# Reshaping a nanobody against a bacterial isomerase domain protein

The target is a bacterial mannose-6-phosphate isomerase type II C-terminal domain-containing protein.

Target sequence: MKFGISDSTAKSIKKPWGSEEWLELNDHYCYKIININSGYRTSLQYHQRKVETLLIKRGEAKVLIGDEWFDMSEGDYFTIHPETQHRILAKTDLELLEVSTPEVDDVIRVEDDSNRPSGKIDSEHR

Starting nanobody, with both chains numbered sequentially: QLQLVESGGGLVQPGGSLRLSCAASGFTIKFYLMAWVRQPHGKGLEYIAQIHSSEDNTYYSDSVKGRFTISRDNAKNTLYLQMNSLKPEDTAMYYCAKSYWEGDRLSWYKGQGTQVTVSS

Computed backbone of the complex, before any changes:
Amino acid sequence: MKFGISDSTAKSIKKPWGSEEWLELNDHYCYKIININSGYRTSLQYHQRKVETLLIKRGEAKVLIGDEWFDMSEGDYFTIHPETQHRILAKTDLELLEVSTPEVDDVIRVEDDSNRPSGKIDSEHR
Amino acid sequence: QLQLVESGGGLVQPGGSLRLSCAASGFTIKFYLMAWVRQPHGKGLEYIAQIHSSEDNTYYSDSVKGRFTISRDNAKNTLYLQMNSLKPEDTAMYYCAKSYWEGDRLSWYKGQGTQVTVSS
Repeated sequence: MKFGISDSTAKSIKKPWGSEEWLELNDHYCYKIININSGYRTSLQYHQRKVETLLIKRGEAKVLIGDEWFDMSEGDYFTIHPETQHRILAKTDLELLEVSTPEVDDVIRVEDDSNRPSGKIDSEHR
Repeated sequence: QLQLVESGGGLVQPGGSLRLSCAASGFTIKFYLMAWVRQPHGKGLEYIAQIHSSEDNTYYSDSVKGRFTISRDNAKNTLYLQMNSLKPEDTAMYYCAKSYWEGDRLSWYKGQGTQVTVSS
């Protein structure tokens, strides 16, 4: 059995896009496990104060940080600082570990979508 | 090399049932969003069913909801579409499809298809 020395209660959220499990929230940090199903992407967003680091525990992603796209896979990690636009595309089912400062509601969405996994049909391997 | 091979199509009377199969090779289907797409003759493509790695996370178009069921067998690397209460309007070429990202847009590889014809 694992314990945090904290007032936080474990929180679990399941949605069509995936899930979040909040392991810890206290005055110093928030720690989450995030699963994103393949074919989903996060909103294009930034934070005003929150700093977060994400590590890819399992899977493959394309990640927008600022103006630049990165291919990332198991073991890769990145830190998002305030005012930096970012977006994550799940190439496969994706499991992320996220540690952040405690401003959990500090999200400004520049572009949000309905998370419908439809798209262009291609009959050839690419 | 990635391949998707559909089978199980054929001629069936209205009210009948068919089960389509899609054998996948060159990748592991359990990790990817998979779909069935159909194209009636002379018409555009219609996304009718989609399934994520979690088998309870599915989507159906209104035209097939309640009649069709998408599923997969990850051990056999095979995707299925159970089609019940078939109607003449379900007559189409049916394709299995695998998702991928082209830029930030979701795109699909489809197989060669299997014909389903619903008529008396």

Every structure and outcome here reflects a prediction model's view of the interface, not a laboratory measurement.

## Trial 1

Problem: The binder's Ser53 hydrogen-bonds to target Asp93, and its Ser107 rests on target Lys120. What do Ser53 to Gly and Ser107 to Ala do?

Solution: The design ranks better and becomes the reference. Gly53 only grazes the target and Ala107 has no steady contact, but the pose shifts. Binder Phe31 and Tyr32 now meet target Thr92 and Lys91, and the binder's Ser54 backbone bonds to target Asp93. This reseating may explain the gain.

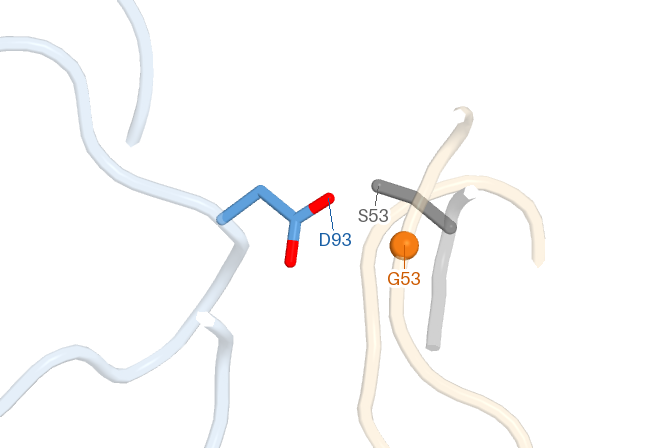
Ser53 to Gly beside target Asp93, with the old binder laid onto the new pose (old residue gray, new orange, target blue). Here and below, any dashes link polar atoms that lie close in one sampled model; a bond that most other predictions lack is treated as absent in the text.

## Trial 2

Problem: Binder Phe31 touches target Thr92 and shares a backbone hydrogen bond with Asp93, while binder Leu106 lies against target Gly39. How do Phe31 to Lys and Leu106 to Asn fare?

Solution: The pair is predicted to be tolerated, and the reference stays. Lys31 keeps the old contacts, suggesting that they need no ring, while Asn106 only brushes the target.

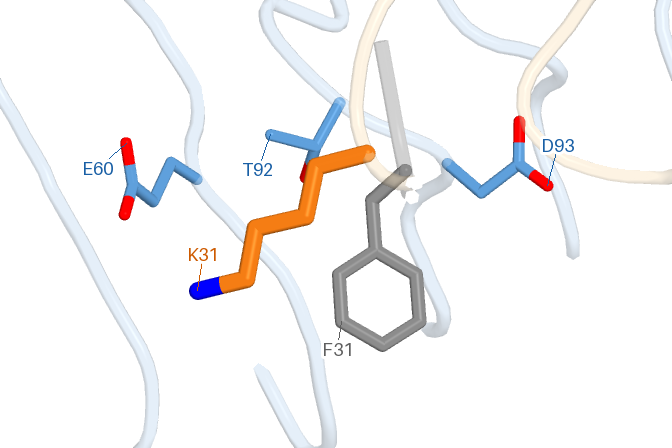
Phe31 to Lys, with target Glu60, Thr92 and Asp93.

## Trial 3

Problem: Binder Gly103 grazes target Lys62 and Leu89. Binder Asp104 forms salt bridges with target Arg41 and Arg87 and sits against Trp69 and Leu89. What follows from Gly103 to Val and Asp104 to Gly?

Solution: Predicted affinity falls sharply. Val103 has no steady partner, and Gly104 keeps only a backbone bond to target Arg41. Losing the negative charge that pairs with the arginines is a likely cause, though valine may contribute.

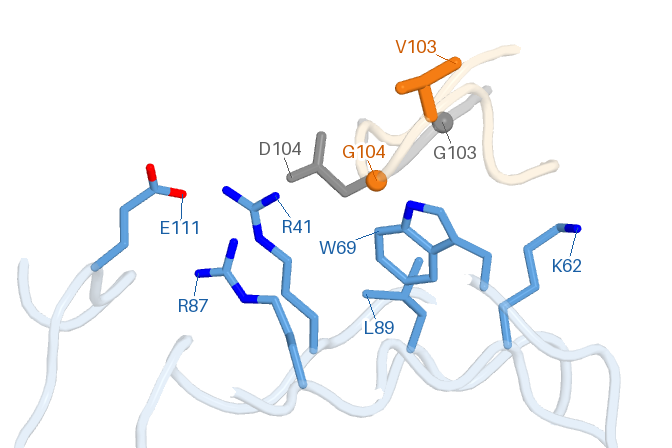
Gly103 to Val and Asp104 to Gly, with target Arg41, Lys62 and Arg87.

## Trial 4

Problem: Binder Tyr32 lies against target Lys91 and Thr92, and binder Tyr59 against target Gly119 and Lys120. What about Tyr32 to Thr and Tyr59 to Arg?

Solution: This variant ranks worse. In a shifted pose, Thr32 merely skims target Ser38, and Arg59 skims target Tyr40 and Arg116. The broad rings probably offer packing that these replacements lack.

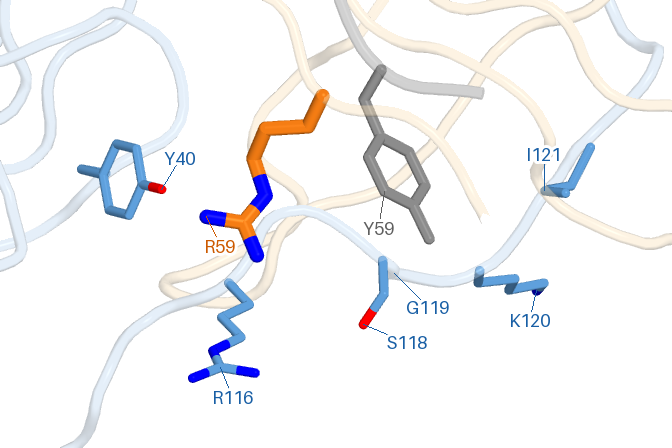
Tyr59 to Arg, with target Tyr40, Arg116, Gly119 and Lys120.

## Trial 5

Problem: Binder Trp101 nestles among target Gly39, Tyr40, Arg41, Leu89, Ala90 and Lys91, hydrogen-bonding to the Ala90 backbone. Binder Phe31 meets target Thr92 and Asp93. What do Phe31 to Tyr and Trp101 to Val bring?

Solution: By the model, the design is far less likely to bind, and no reliable pose emerges. Valine has neither tryptophan's reach nor its ring NH, making it the likelier culprit, though the replacements are not tested separately.

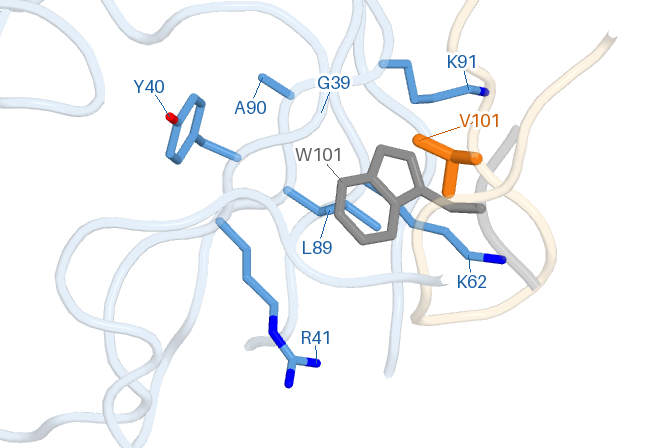
Trp101 to Val, with target Gly39 through Arg41 and Leu89 through Lys91.

## Trial 6

Problem: Binder Gln50 touches target Ile121, and binder Trp101 spans the target's Tyr40 loop and Leu89 strand. How do Gln50 to Asp and Trp101 to Ala compare?

Solution: They are predicted to be severely damaging, and the model cannot place the binder with confidence. The missing tryptophan is again the suspect, although the added charge could also matter.

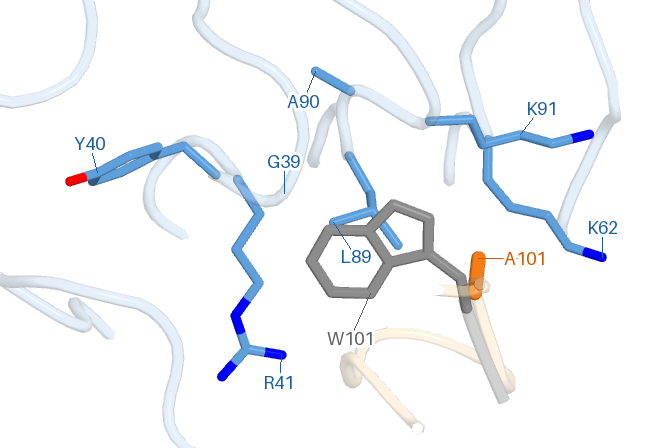
Trp101 to Ala, with target Tyr40, Arg41, Leu89 and Ala90.

## Trial 7

Problem: Binder Tyr32 leans on target Lys91 and Thr92, while binder Leu33 holds target Ser38 through packing and a backbone bond. What happens with Tyr32 to Gln and Leu33 to Ser?

Solution: Predicted affinity falls. Ser33 keeps its contacts, but Gln32 hardly reaches the target, and the pose shifts to add packing at target Pro117 and Ile121. As in trial 4, losing the Tyr32 ring may be the cost.

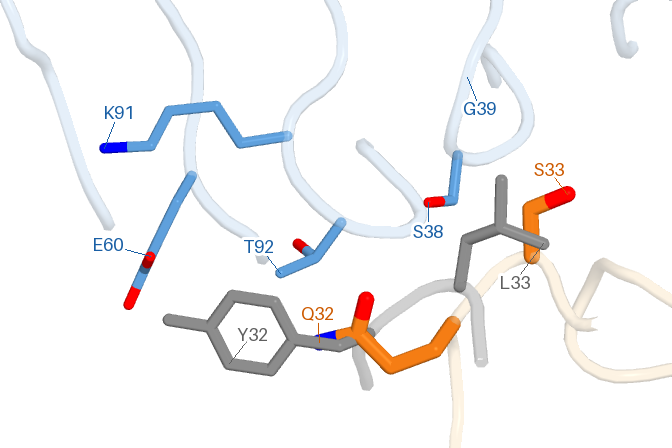
Tyr32 to Gln and Leu33 to Ser, with target Ser38, Lys91 and Thr92.

## Trial 8

Problem: The binder's Ser54 backbone bonds to target Asp93, and its Ala107 has no steady contact. Where do Ser54 to Gly and Ala107 to Ser lead?

Solution: Predicted affinity rises, making this the reference, with the starting serine back at position 107. Gly54 only brushes target Asp93 and Ser107 finds no lasting partner, so the contacts do not explain the gain.

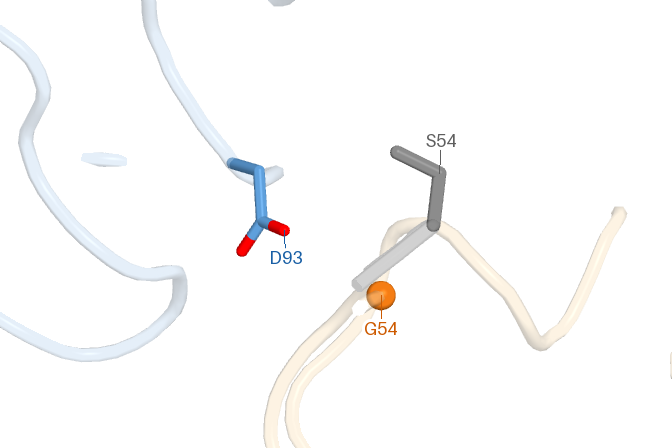
Ser54 to Gly beside target Asp93.

## Trial 9

Problem: The binder's Gly103 backbone now bonds to target Lys62, and its Asp104 pairs with target Arg41 and Arg87. What do Gly103 to Gln and Asp104 to Trp do?

Solution: The design ranks far worse and has no dependable pose. The salt-bridging acid is gone again, and the larger side chains may also crowd the loop.

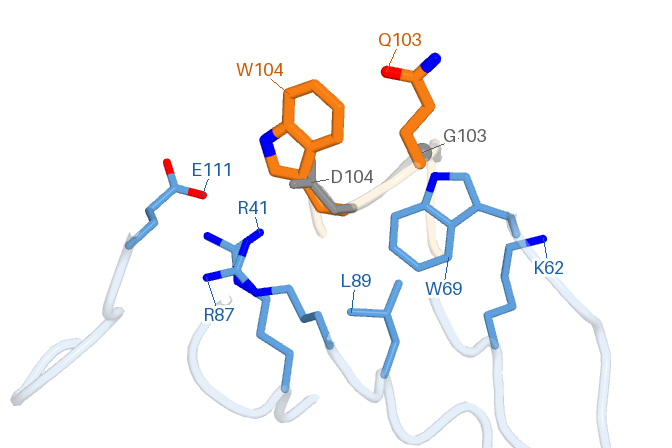
Gly103 to Gln and Asp104 to Trp, with target Arg41, Lys62, Trp69 and Arg87.

## Trial 10

Problem: Binder Phe31 still rests on target Thr92 and bonds to the Asp93 backbone. What is the effect of Phe31 to Gly alone?

Solution: The replacement is predicted to be strongly advantageous and joins the reference. Gly31 keeps the Asp93 bond and adds a backbone bond to target Ser38. Binder Tyr32 and His52 gain hydrogen bonds to target Glu60 and Ser38, respectively. Without the side chain, the loop probably fits more snugly against this polar patch.

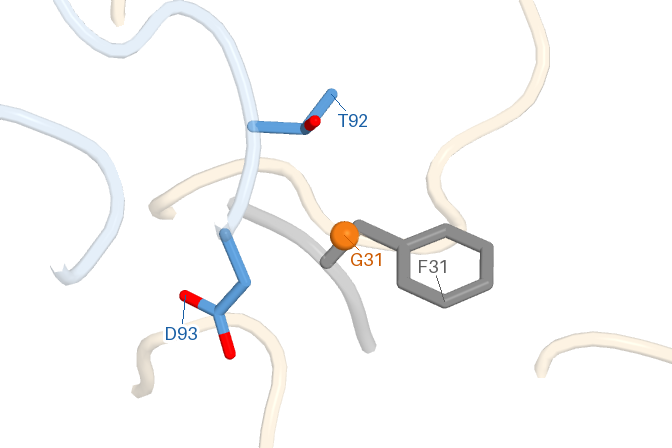
Phe31 to Gly, with target Thr92 and Asp93.

## Trial 11

Problem: Binder Tyr100 has no steady contact in the reference. How does Tyr100 to His fare?

Solution: It ranks about the same, so the reference stands. His100 also finds no regular partner, which likely explains the tie.

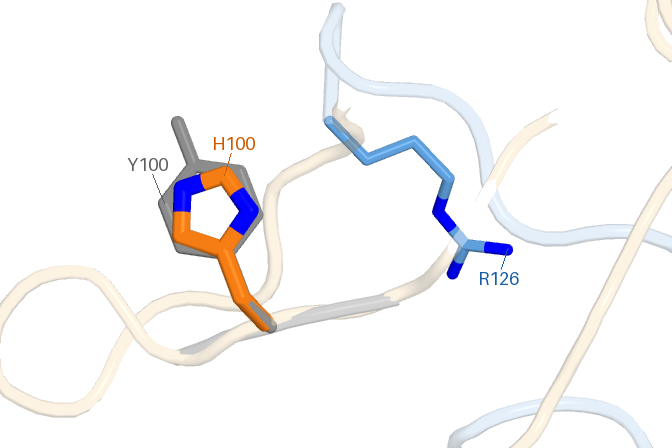
Tyr100 to His, with target Arg126.

## Trial 12

Problem: The binder's Gly53 backbone bonds to target Asp93, and its Ser107 grazes target Glu124. What comes of Gly53 to Ala and Ser107 to Pro?

Solution: Predicted affinity falls steeply, leaving no trustworthy pose. A methyl group may crowd the approach to target Asp93, or proline may distort the binder's backbone. This trial cannot separate the two.

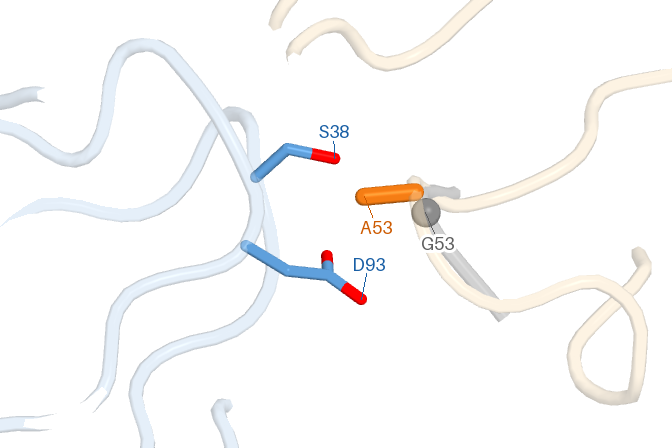
Gly53 to Ala, with the variant laid onto the earlier pose beside target Ser38 and Asp93.

## Trial 13

Problem: Binder Leu106 touches target Gly39, and binder Ser107 skims target Glu124. What about Leu106 to Ile and Ser107 to Thr?

Solution: Predicted affinity holds level, and the reference is kept. Ile106 reaches target Ile121 as well as Gly39, while Thr107 brushes the target's tail. Binder Gln50 gains contacts, but binder His52 and Gly103 lose hydrogen bonds, so the changes may cancel.

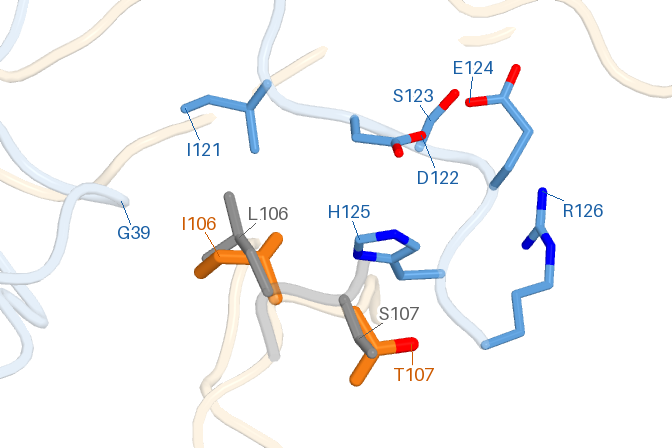
Leu106 to Ile and Ser107 to Thr, with target Gly39 and Ile121 through Arg126.

## Trial 14

Problem: Binder Gly31 and Gly54 make backbone bonds to target Asp93, and Gly31 also bonds to target Ser38. What do Gly31 to Arg and Gly54 to Ala change?

Solution: The variant is less likely to bind, by the model. Those bonds survive, but Arg31 now presses against target Thr92 and Arg58. Repulsion between the arginines is a plausible cause, though Ala54 may share the blame.

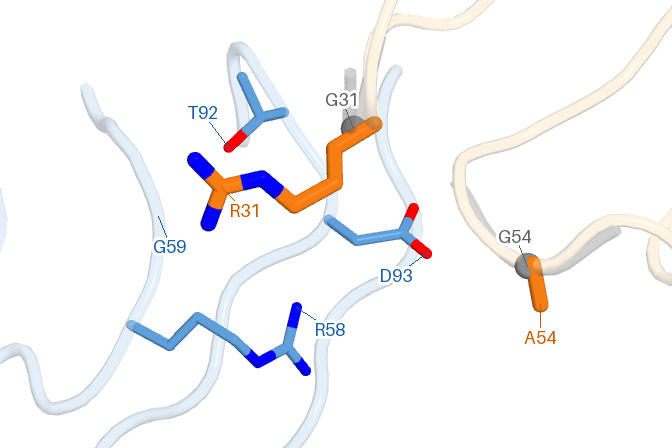
Gly31 to Arg and Gly54 to Ala, with target Arg58, Thr92 and Asp93.

## Trial 15

Problem: Binder Tyr100 lacks a lasting target partner. What does Tyr100 to Leu do?

Solution: Leucine is predicted to be tolerated, with no gain to carry forward. It makes no steady contact either, suggesting that the interface needs no ring here.

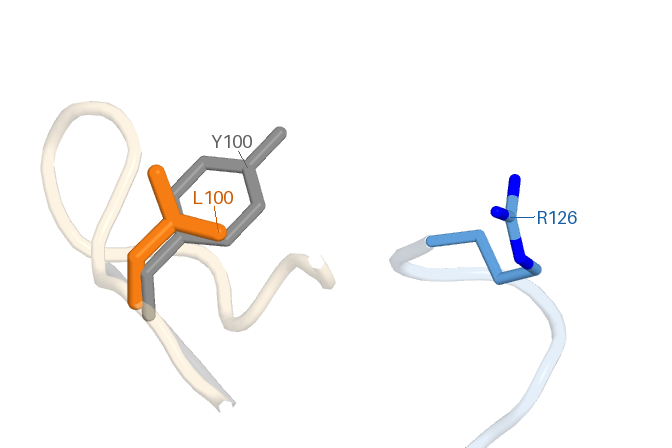
Tyr100 to Leu, with target Arg126.

## Trial 16

Problem: Binder Glu102 has no consistent contact in the reference. How does Glu102 to Gly rank?

Solution: The ranking hardly moves, and the reference remains. Gly102 is similarly unengaged, so this acid, unlike binder Asp104, appears dispensable.

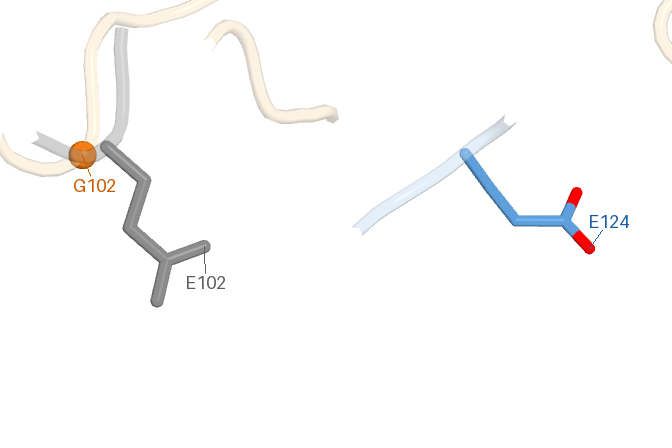
Glu102 to Gly, with target Glu124.

## Trial 17

Problem: Binder Asn57 hydrogen-bonds to target Asn37, and binder Trp101 fills its site beside target Tyr40 while bonding to the Ala90 backbone. What results from Asn57 to Arg and Trp101 to Tyr?

Solution: The pair ranks worse. Arg57 keeps the Asn37 bond and adds another to the target's Pro16 backbone. Tyr101 bonds to the backbone of target Gly39 and Tyr40 but loses Ala90 and Arg41. Tyrosine probably fills the site less fully, although contacts lost by binder His52 and Tyr59 may also count.

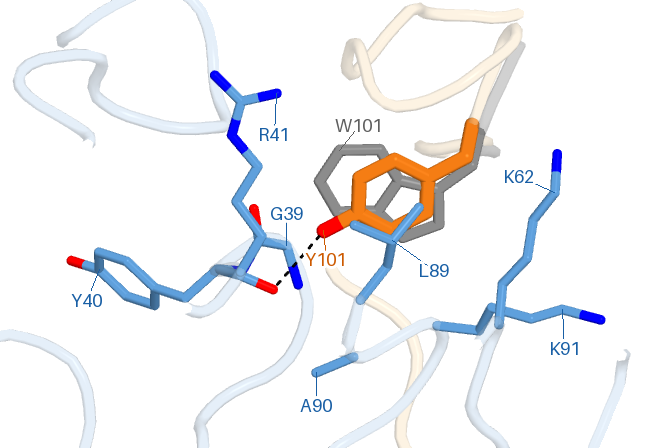
Trp101 to Tyr, with target Gly39, Tyr40, Arg41 and Ala90.

## What this target wants

The best design comes from trial 10 and ranks far better than the start. It carries Phe31 to Gly, Ser53 to Gly and Ser54 to Gly, and its interface is predicted with confidence.

Final sequence: QLQLVESGGGLVQPGGSLRLSCAASGFTIKGYLMAWVRQPHGKGLEYIAQIHGGEDNTYYSDSVKGRFTISRDNAKNTLYLQMNSLKPEDTAMYYCAKSYWEGDRLSWYKGQGTQVTVSS

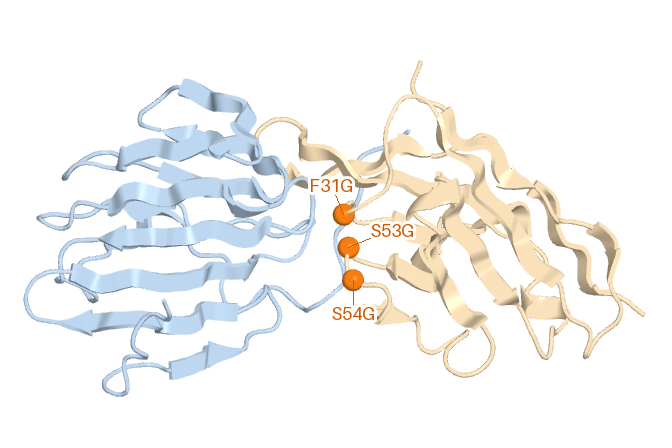
The final complex, with the target pale blue, the binder pale orange and the changed positions as orange spheres.

The predictions favor tryptophan at binder position 101, spanning the target's Tyr40 loop and Leu89 strand, and aspartate at 104, facing target Arg41 and Arg87, with binder Gly103 beside it. They also favor keeping the binder's tyrosines at 32 and 59. These preferences all rest on paired replacements.

Near target Ser38 and Asp93, the model prefers glycine at binder positions 31, 53 and 54, where the backbone makes the hydrogen bonds, supported by binder Leu33 and His52. Only Gly31 shows its benefit in isolation.

Binder positions 100, 102 and 106 tolerate the replacements tried. The predictions argue against shrinking the binder's Trp101 or removing the charge of its Asp104 and, less certainly, against arginine at 31, alanine at 53 and proline at 107.